Substitutions in a minibinder against a CopC domain-containing protein

The target was a CopC domain-containing protein from Caulobacterales.

Target sequence: MSKILFRAGVGALLAAALVTQASAHAHLVASEPANNAMGAAPKTIALHFSETLMPKFSKIEVSMNGAAVPVKAEIAKDTMTAVPASPFAPGTYQVKWHAVTADSHSVDGTVSFMVH

Starting minibinder sequence: PLSDEAIERLASILMVPPGDRERLAEEVRRAEAEGRLEEVLIRKFIAEHGVTYEDAAEFARKFLRRMQ

Predicted complex (target, then binder):
Amino acid sequence: MSKILFRAGVGALLAAALVTQASAHAHLVASEPANNAMGAAPKTIALHFSETLMPKFSKIEVSMNGAAVPVKAEIAKDTMTAVPASPFAPGTYQVKWHAVTADSHSVDGTVSFMVH
Amino acid sequence: PLSDEAIERLASILMVPPGDRERLAEEVRRAEAEGRLEEVLIRKFIAEHGVTYEDAAEFARKFLRRMQ
Repeated sequence: MSKILFRAGVGALLAAALVTQASAHAHLVASEPANNAMGAAPKTIALHFSETLMPKFSKIEVSMNGAAVPVKAEIAKDTMTAVPASPFAPGTYQVKWHAVTADSHSVDGTVSFMVH
Repeated sequence: PLSDEAIERLASILMVPPGDRERLAEEVRRAEAEGRLEEVLIRKFIAEHGVTYEDAAEFARKFLRRMQ
């Protein structure tokens, strides 16, 4: 029990655990592309969440100008990925996501990015 | 009986628009009073998420256990 990792981990994990406790519900931690990013066509869209997802009840969809963009979605652990069937053409894209966690919470949101 | 919070969680999981959440609450409360809540949840999860009956039933039981 005199584990220095436990005490140091409690300090750092308290920050991470406080973030987890303060964010008792799932939230988006990071996205690639970042929200409102402008740049070259990404090969993959990746969303990282604060909690483990229920893949069969979670969803990621991509659209451009209201039209669906075909993607192969994979949802596992705390991550959603979407790989386009064809390289993203220039334009502005919306990524709509819905995350359901193992503790029966859900959250949704959007990420936008622009391709030159 | 399910709390308002539990019904709100259910509405969010089912992606029910805010304008339809009162109708969901009424349906859920009726199903609960009639002893049909698990069956109704299973059907809704299948309809909204396209999962198998087994997966919907497992999720419905987890949901109901957590909301007690």

Every structure and binding outcome described here was predicted by computation, and none was measured in an experiment.

Trial 1. The substitutions p.Ile13Thr + p.Phe59Tyr ranked worse than the starting design. They brought hydroxyl groups to two hydrophobic binder positions, in helix 1 and helix 4. Neither the starting design nor the variant could be placed reliably on the target, so no contacts were available to explain the difference.

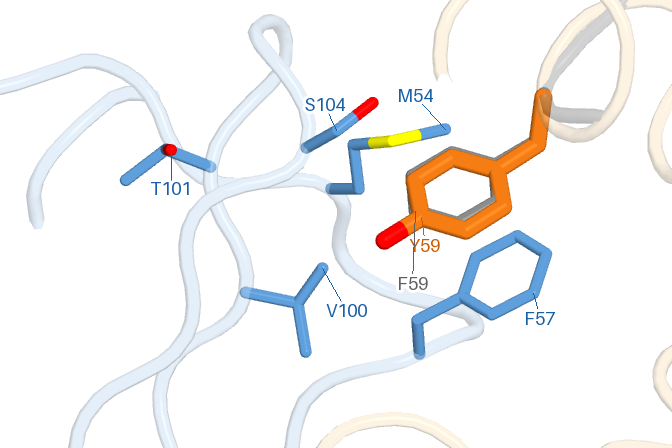
The p.Phe59Tyr site with target Met54, Phe57, Val100 and Ser104, the old binder overlaid on the new pose, with the old side chain gray, the new one orange and target residues blue. In every panel, a dashed line is a polar contact in that particular model; the description keeps to bonds found in a majority of the models.

Trial 2. With p.Arg9His, computed binding went down. A long, positively charged side chain in the binder's first helix became a shorter, mostly neutral ring. The binding mode remained uncertain, and the loss could not be traced to a particular interaction.

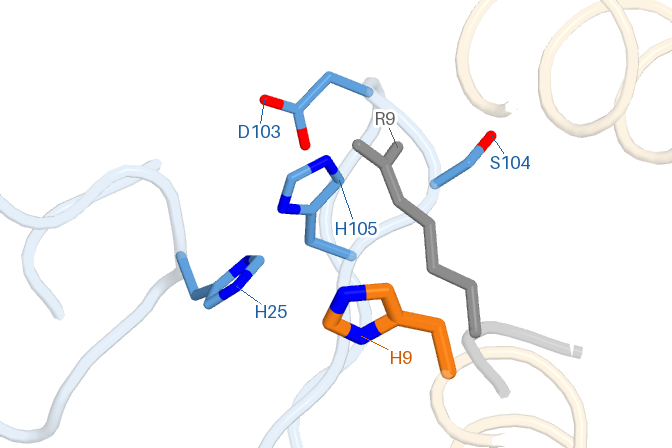
Close-up of p.Arg9His with target His25, Asp103, Ser104 and His105.

Trial 3. The pair p.Met15Leu + p.Phe59Val gave a predicted loss. Both binder positions stayed hydrophobic, but the loop methionine became branched and the ring in helix 4 gave way to a much smaller side chain. No dependable pose emerged, and the two effects could not be separated.

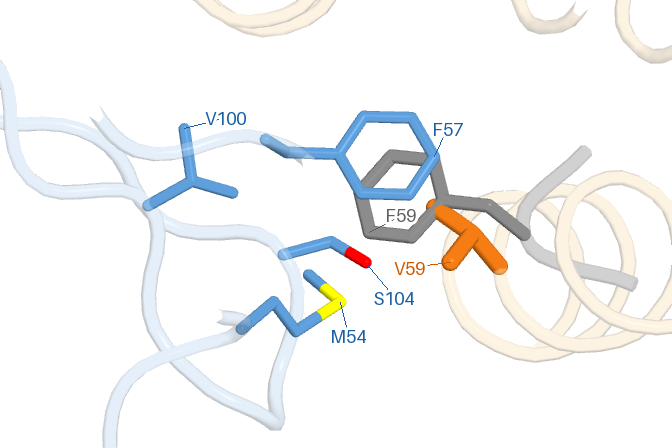
The p.Phe59Val site with target Met54, Phe57, Val100 and Ser104.

Trial 4. Combining p.Arg9Leu + p.Arg66Met was predicted to destabilize the complex. Helices 1 and 4 of the binder each lost a positive charge and a hydrogen-bond donor group. With the placement still unresolved, it was unclear which loss mattered.

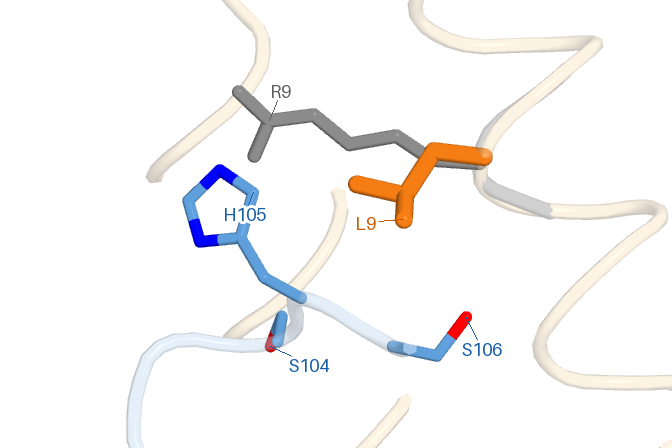
The p.Arg9Leu site with target Ser104, His105 and Ser106, the old binder superimposed on the new pose.

Trial 5. The variant p.Arg9Tyr + p.Ser12Arg ranked worse. In effect, it moved an arginine about one turn along the binder's first helix and left an aromatic ring in its place. Net charge was preserved, but the model again settled on no clear binding mode.

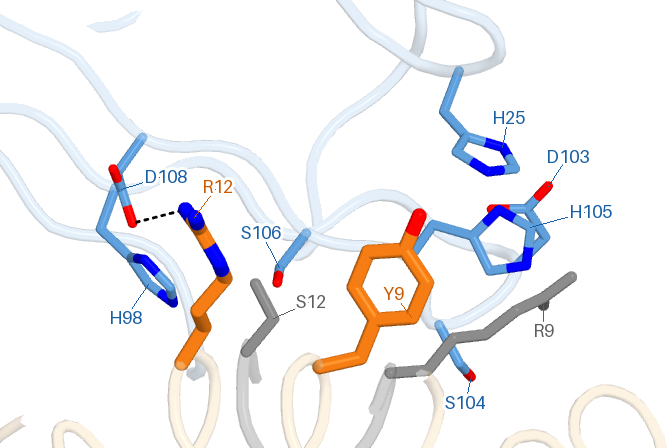
Close-up of p.Arg9Tyr + p.Ser12Arg with target residues including His98, Ser104, His105, Ser106 and Asp108.

Trial 6. Computed binding fell with p.Asp55Ile. An acidic residue in the binder's fourth helix became a branched hydrocarbon, unable to form a salt bridge. The predicted placements were too uncertain to show whether that caused the drop.

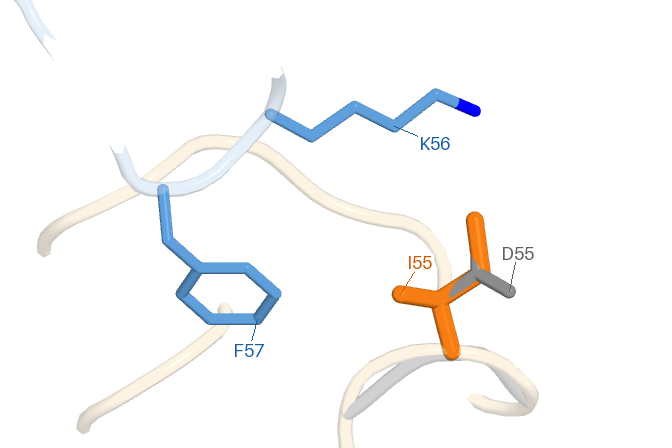
The p.Asp55Ile site with target Lys56 and Phe57, the old binder overlaid on the new pose.

Trial 7. The substitution p.His49Val left the ranking essentially unchanged. This variant did have an interpretable pose, in which the new valine in binder helix 3 lay against target Phe57. That suggested a nonpolar side chain could be accommodated there, but the contact brought no clear predicted gain, and the substitution was not kept.

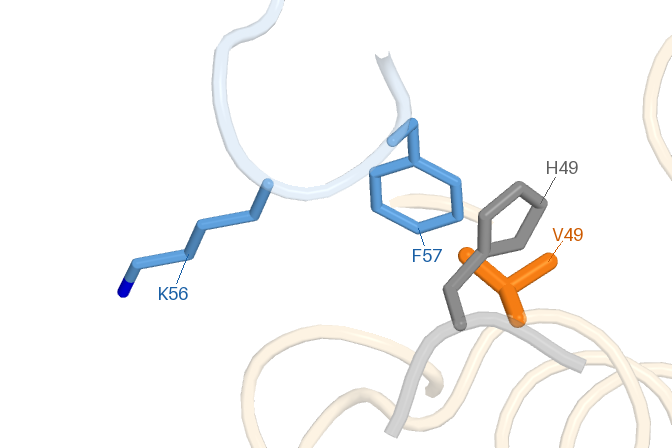
Close-up of p.His49Val with target Lys56 and Phe57.

Trial 8. A predicted loss followed p.Arg9Ala + p.Phe45Met. The first substitution cut a side chain in binder helix 1 back to a methyl group, and the second replaced a rigid ring in helix 3 with a flexible chain. Without a reliable pose, neither could be singled out.

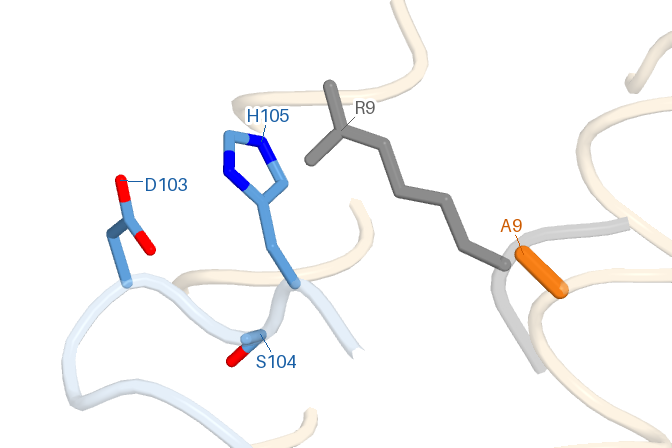
The p.Arg9Ala site with target Asp103, Ser104 and His105.

Trial 9. On its own, p.Met15Asn ranked worse. It put a short polar amide in place of the methionine in the loop after the binder's first helix. Losing hydrophobic surface may have been the cost, although there were no trustworthy contacts to confirm it.

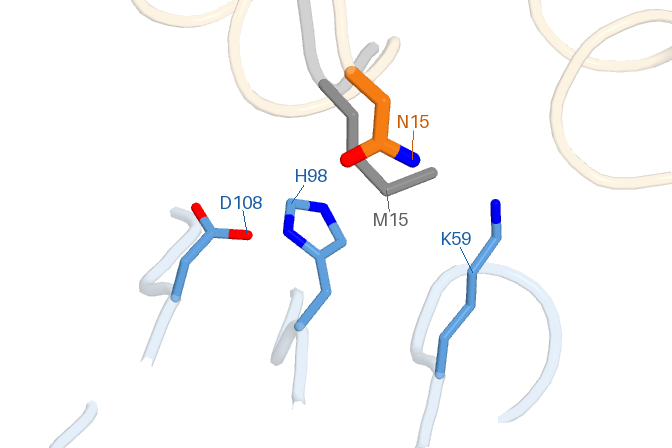
Close-up of p.Met15Asn with target Lys59, His98 and Asp108.

Trial 10. Together, p.Val51Ala + p.Asp55Ser lowered computed binding. They shrank nearby binder side chains, in the loop before helix 4 and in that helix itself, and removed a negative charge. The binder's position remained ambiguous, leaving the cause open.

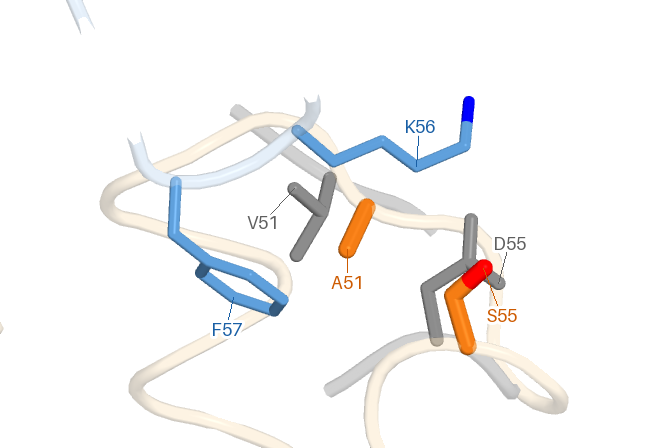
Close-up of p.Val51Ala + p.Asp55Ser with target Lys56 and Phe57.

Trial 11. The substitution p.Phe59Trp was predicted to destabilize the complex. Enlarging the aromatic ring in binder helix 4 produced no convincing pose. Tyrosine, valine and tryptophan had now all appeared at this position in variants that ranked worse, though only tryptophan had been tested alone.

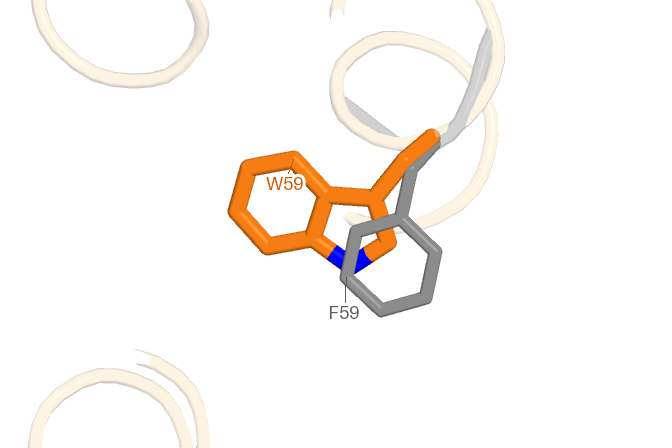
The p.Phe59Trp site, with the old binder superimposed on the new pose and no target residue near enough to be drawn.

Trial 12. With p.His49Arg, the design ranked worse. Unlike valine at the same position in binder helix 3, the long, charged arginine yielded no well-defined placement, so contacts offered no explanation. The starting sequence remained the best design so far.

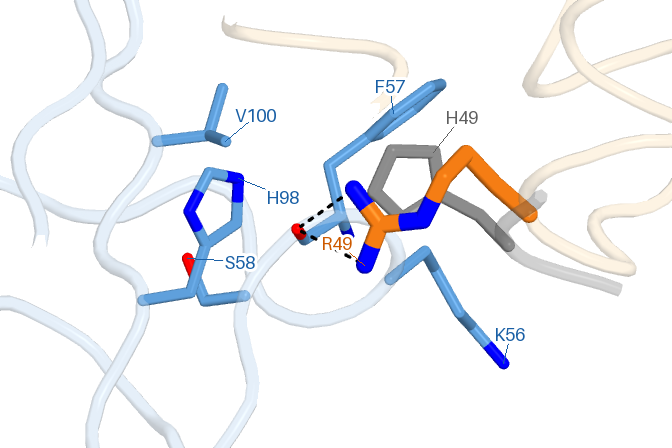
Close-up of p.His49Arg with target Lys56, Phe57, His98 and Val100.

Trial 13. With p.His49Tyr, computed binding went up. Where the histidine design had lacked a reliable pose, binder Tyr49 packed against target Phe57, Lys59 and His98 and formed a hydrogen bond to His98. Tyrosine probably suited this patch because it offered both a broad ring for packing and a hydroxyl for a polar partner. Valine had reached only Phe57, and histidine's smaller ring may have been unable to span the site. This variant became the best design so far.

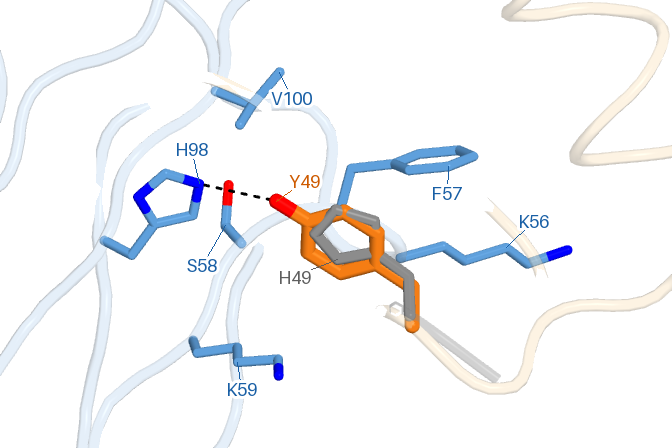
Close-up of p.His49Tyr with target residues including Phe57, Lys59 and His98.

Trial 14. Adding p.Lys62Met to the Tyr49 design made no appreciable difference to computed binding. The lysine in binder helix 4 had only grazed target Ala102 and Ser104, whereas methionine rested against Ala102. A small nonpolar contact at this target loop was apparently worth about as much as the lysine it replaced, and Lys62 was retained.

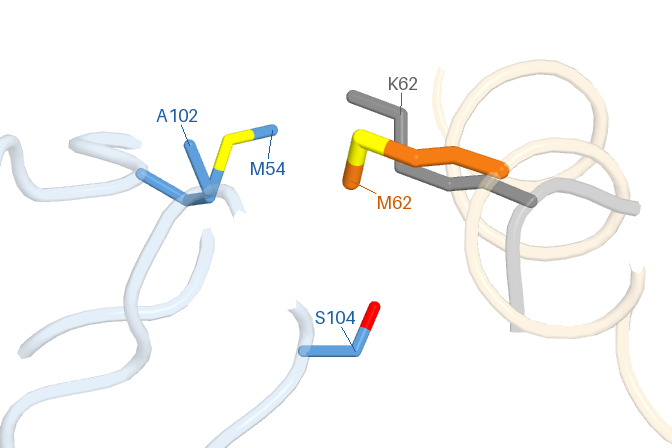
Close-up of p.Lys62Met with target Met54, Ala102 and Ser104.

Trial 15. The substitution p.Tyr49Gln produced a large predicted loss. Binder Tyr49 had packed on target Phe57, Lys59 and His98 and hydrogen-bonded to His98, but with glutamine the binder no longer had a dependable pose at all. Since glutamine can also form hydrogen bonds, polarity alone was evidently insufficient. Taken with the valine, arginine and histidine results, this pointed to the size and shape of the tyrosine ring as an anchor, and tyrosine stayed.

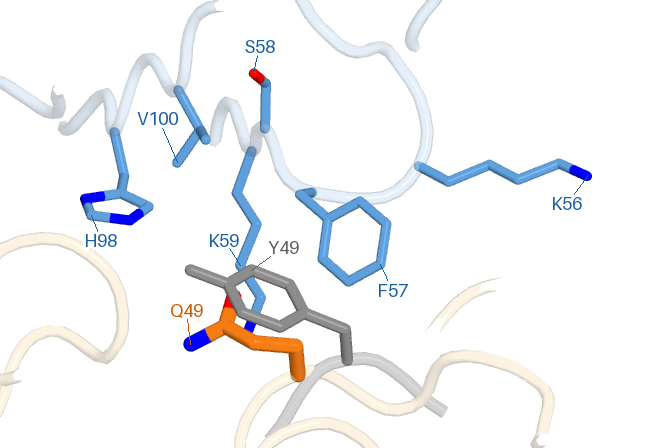
The p.Tyr49Gln site with target residues including Phe57, Lys59 and His98, the variant overlaid on the earlier design's pose.

Trial 16. The pair p.Glu26Ala + p.Phe59Leu ranked better than the best design so far. Position 26, in binder helix 2, had no persistent contact with the target in either form. In helix 4, binder Phe59 had packed on target Met54, Phe57 and Val100, while leucine lay against Met54, Phe57 and Ser104. Elsewhere, binder Arg9 stopped packing on target Ser104, binder Ile13 lost a backbone hydrogen bond to target His98, and binder Met15 came away from target Lys59. The contacts therefore did not fully explain the predicted gain. Leucine may have fitted the hydrophobic patch more comfortably, but alanine also favors helix formation, and neither substitution was tested alone. Both were carried forward.

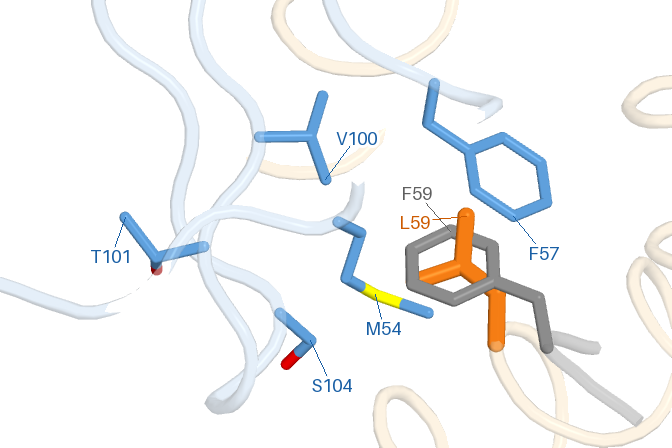
The p.Phe59Leu site with target Met54, Phe57, Val100 and Ser104.

Trial 17. Computed binding rose sharply with p.Arg9Gln. The arginine in binder helix 1 had hydrogen-bonded to target Ser104, including its backbone, and to His105, whereas glutamine only brushed His105 and Ser106. The new interactions appeared in helix 4, where binder Arg66 gained hydrogen bonds to the side chain and backbone of target Ser104 and binder Asp55 packed against target Phe57. One plausible reading was that the two arginines had competed for the same site, and that Arg66 occupied it to better effect. This did not make every replacement of Arg9 helpful: histidine alone, and leucine, tyrosine and alanine in pairs, had all ranked worse in the starting design. The benefit may have required glutamine itself or the interface established since then. Gln9 joined the best design so far.

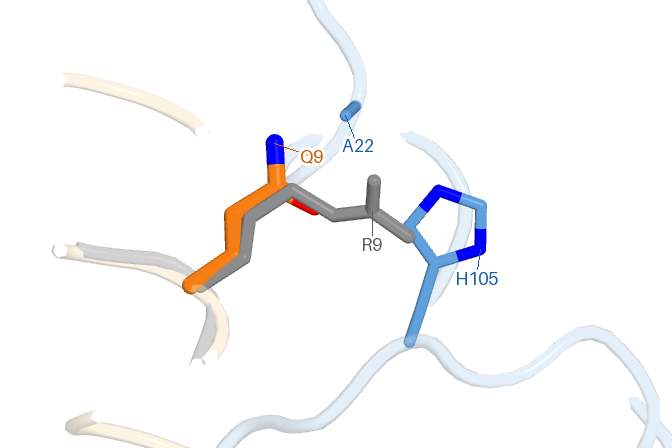
The p.Arg9Gln site with target Ala22 and His105, the old binder superimposed on the new pose.

Trial 18. The combination p.Lys62Arg + p.Phe63Leu was predicted to destabilize the complex. Binder Lys62 by now donated a hydrogen bond to the backbone of target Ala102, and arginine preserved it. Next to it in helix 4, binder Phe63 had made only glancing contact with target Ser104, while leucine packed against that residue. These contacts did not account for the loss. The smaller leucine might have weakened the binder's own packing, but the effects were not separated, and both substitutions were dropped.

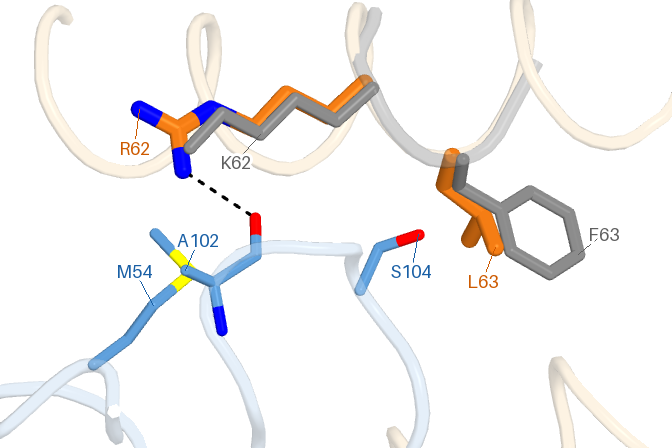
Close-up of p.Lys62Arg + p.Phe63Leu with target Met54, Ala102 and Ser104.

Trial 19. With p.Arg66Ile, the design ranked far worse. Near the end of binder helix 4, Arg66 had hydrogen-bonded to the backbone of target Asp103 and Ser104 and to the side chains of Ser104 and His105, while also lying against His105. Isoleucine merely packed on Asp103. Binder Gln9 and Met67 gained packing with target His105, and binder Asp55 lost its contact with target Phe57. The new packing apparently could not replace the hydrogen bonds, suggesting that this polar stretch needed a long side chain rich in donors. Arg66 was retained.

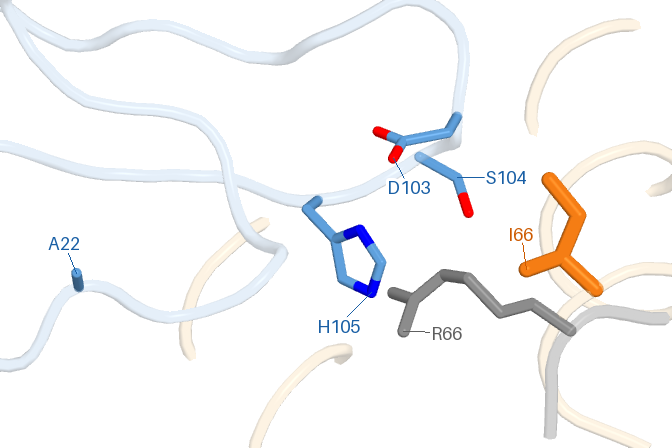
Close-up of p.Arg66Ile with target Asp103, Ser104 and His105.

The best design overall was the one from trial 17, carrying p.Arg9Gln + p.Glu26Ala + p.His49Tyr + p.Phe59Leu. It ranked far better than the starting design, and its interface was predicted with confidence.

Final minibinder sequence: PLSDEAIEQLASILMVPPGDRERLAAEVRRAEAEGRLEEVLIRKFIAEYGVTYEDAAELARKFLRRMQ

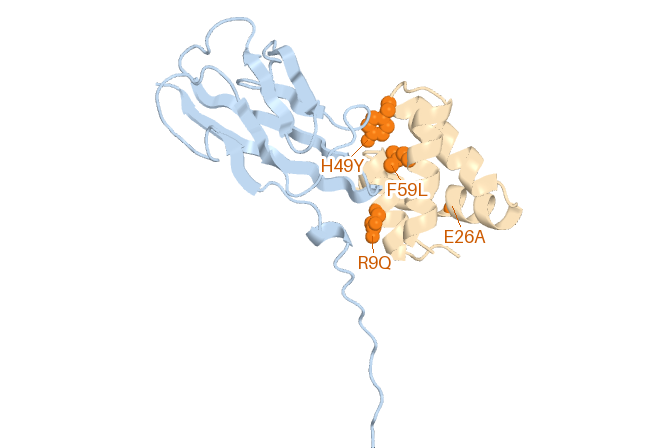
The whole final complex, with the target pale blue, the binder pale orange and the side chains that differ from the start shown as orange spheres.

The predictions favored a binder that covered the target's hydrophobic patch and supplied hydrogen bonds to the neighboring strands and loop. The clearest preferences were for tyrosine at binder position 49, packing across target Phe57, Lys59 and His98 and bonding to His98, and for arginine at binder position 66, bonding along target Asp103, Ser104 and His105. At binder position 59 they favored a medium-sized hydrophobic residue, with Leu59 in the final model touching target Met54, Phe57, Val100 and Ser104, although its benefit was never isolated. At binder position 9, glutamine was preferred to arginine once the rest of this interface was in place.

Other binder residues supported the final model, with less direct evidence for what each required. Ser12 hydrogen-bonded to target Ser106, and Ile13 made backbone hydrogen bonds with target His98 and Ser106. The nonpolar Met15 lay against target Lys59 and His98, and Val51 against target Phe57. The acidic Asp55 packed on target Lys56 and Phe57 and formed a salt bridge with Lys56, while Lys62 bonded to the backbone of target Ala102.

The predictions argued most strongly against replacing binder Tyr49 with glutamine or Arg66 with isoleucine. Tryptophan at binder position 59, asparagine at 15 and isoleucine at 55 were also disfavored, though only in the poorly placed starting design. Added packing did not by itself raise computed binding, and a residue's own hydrogen bonds could be worth giving up when another side chain appeared better placed to make them.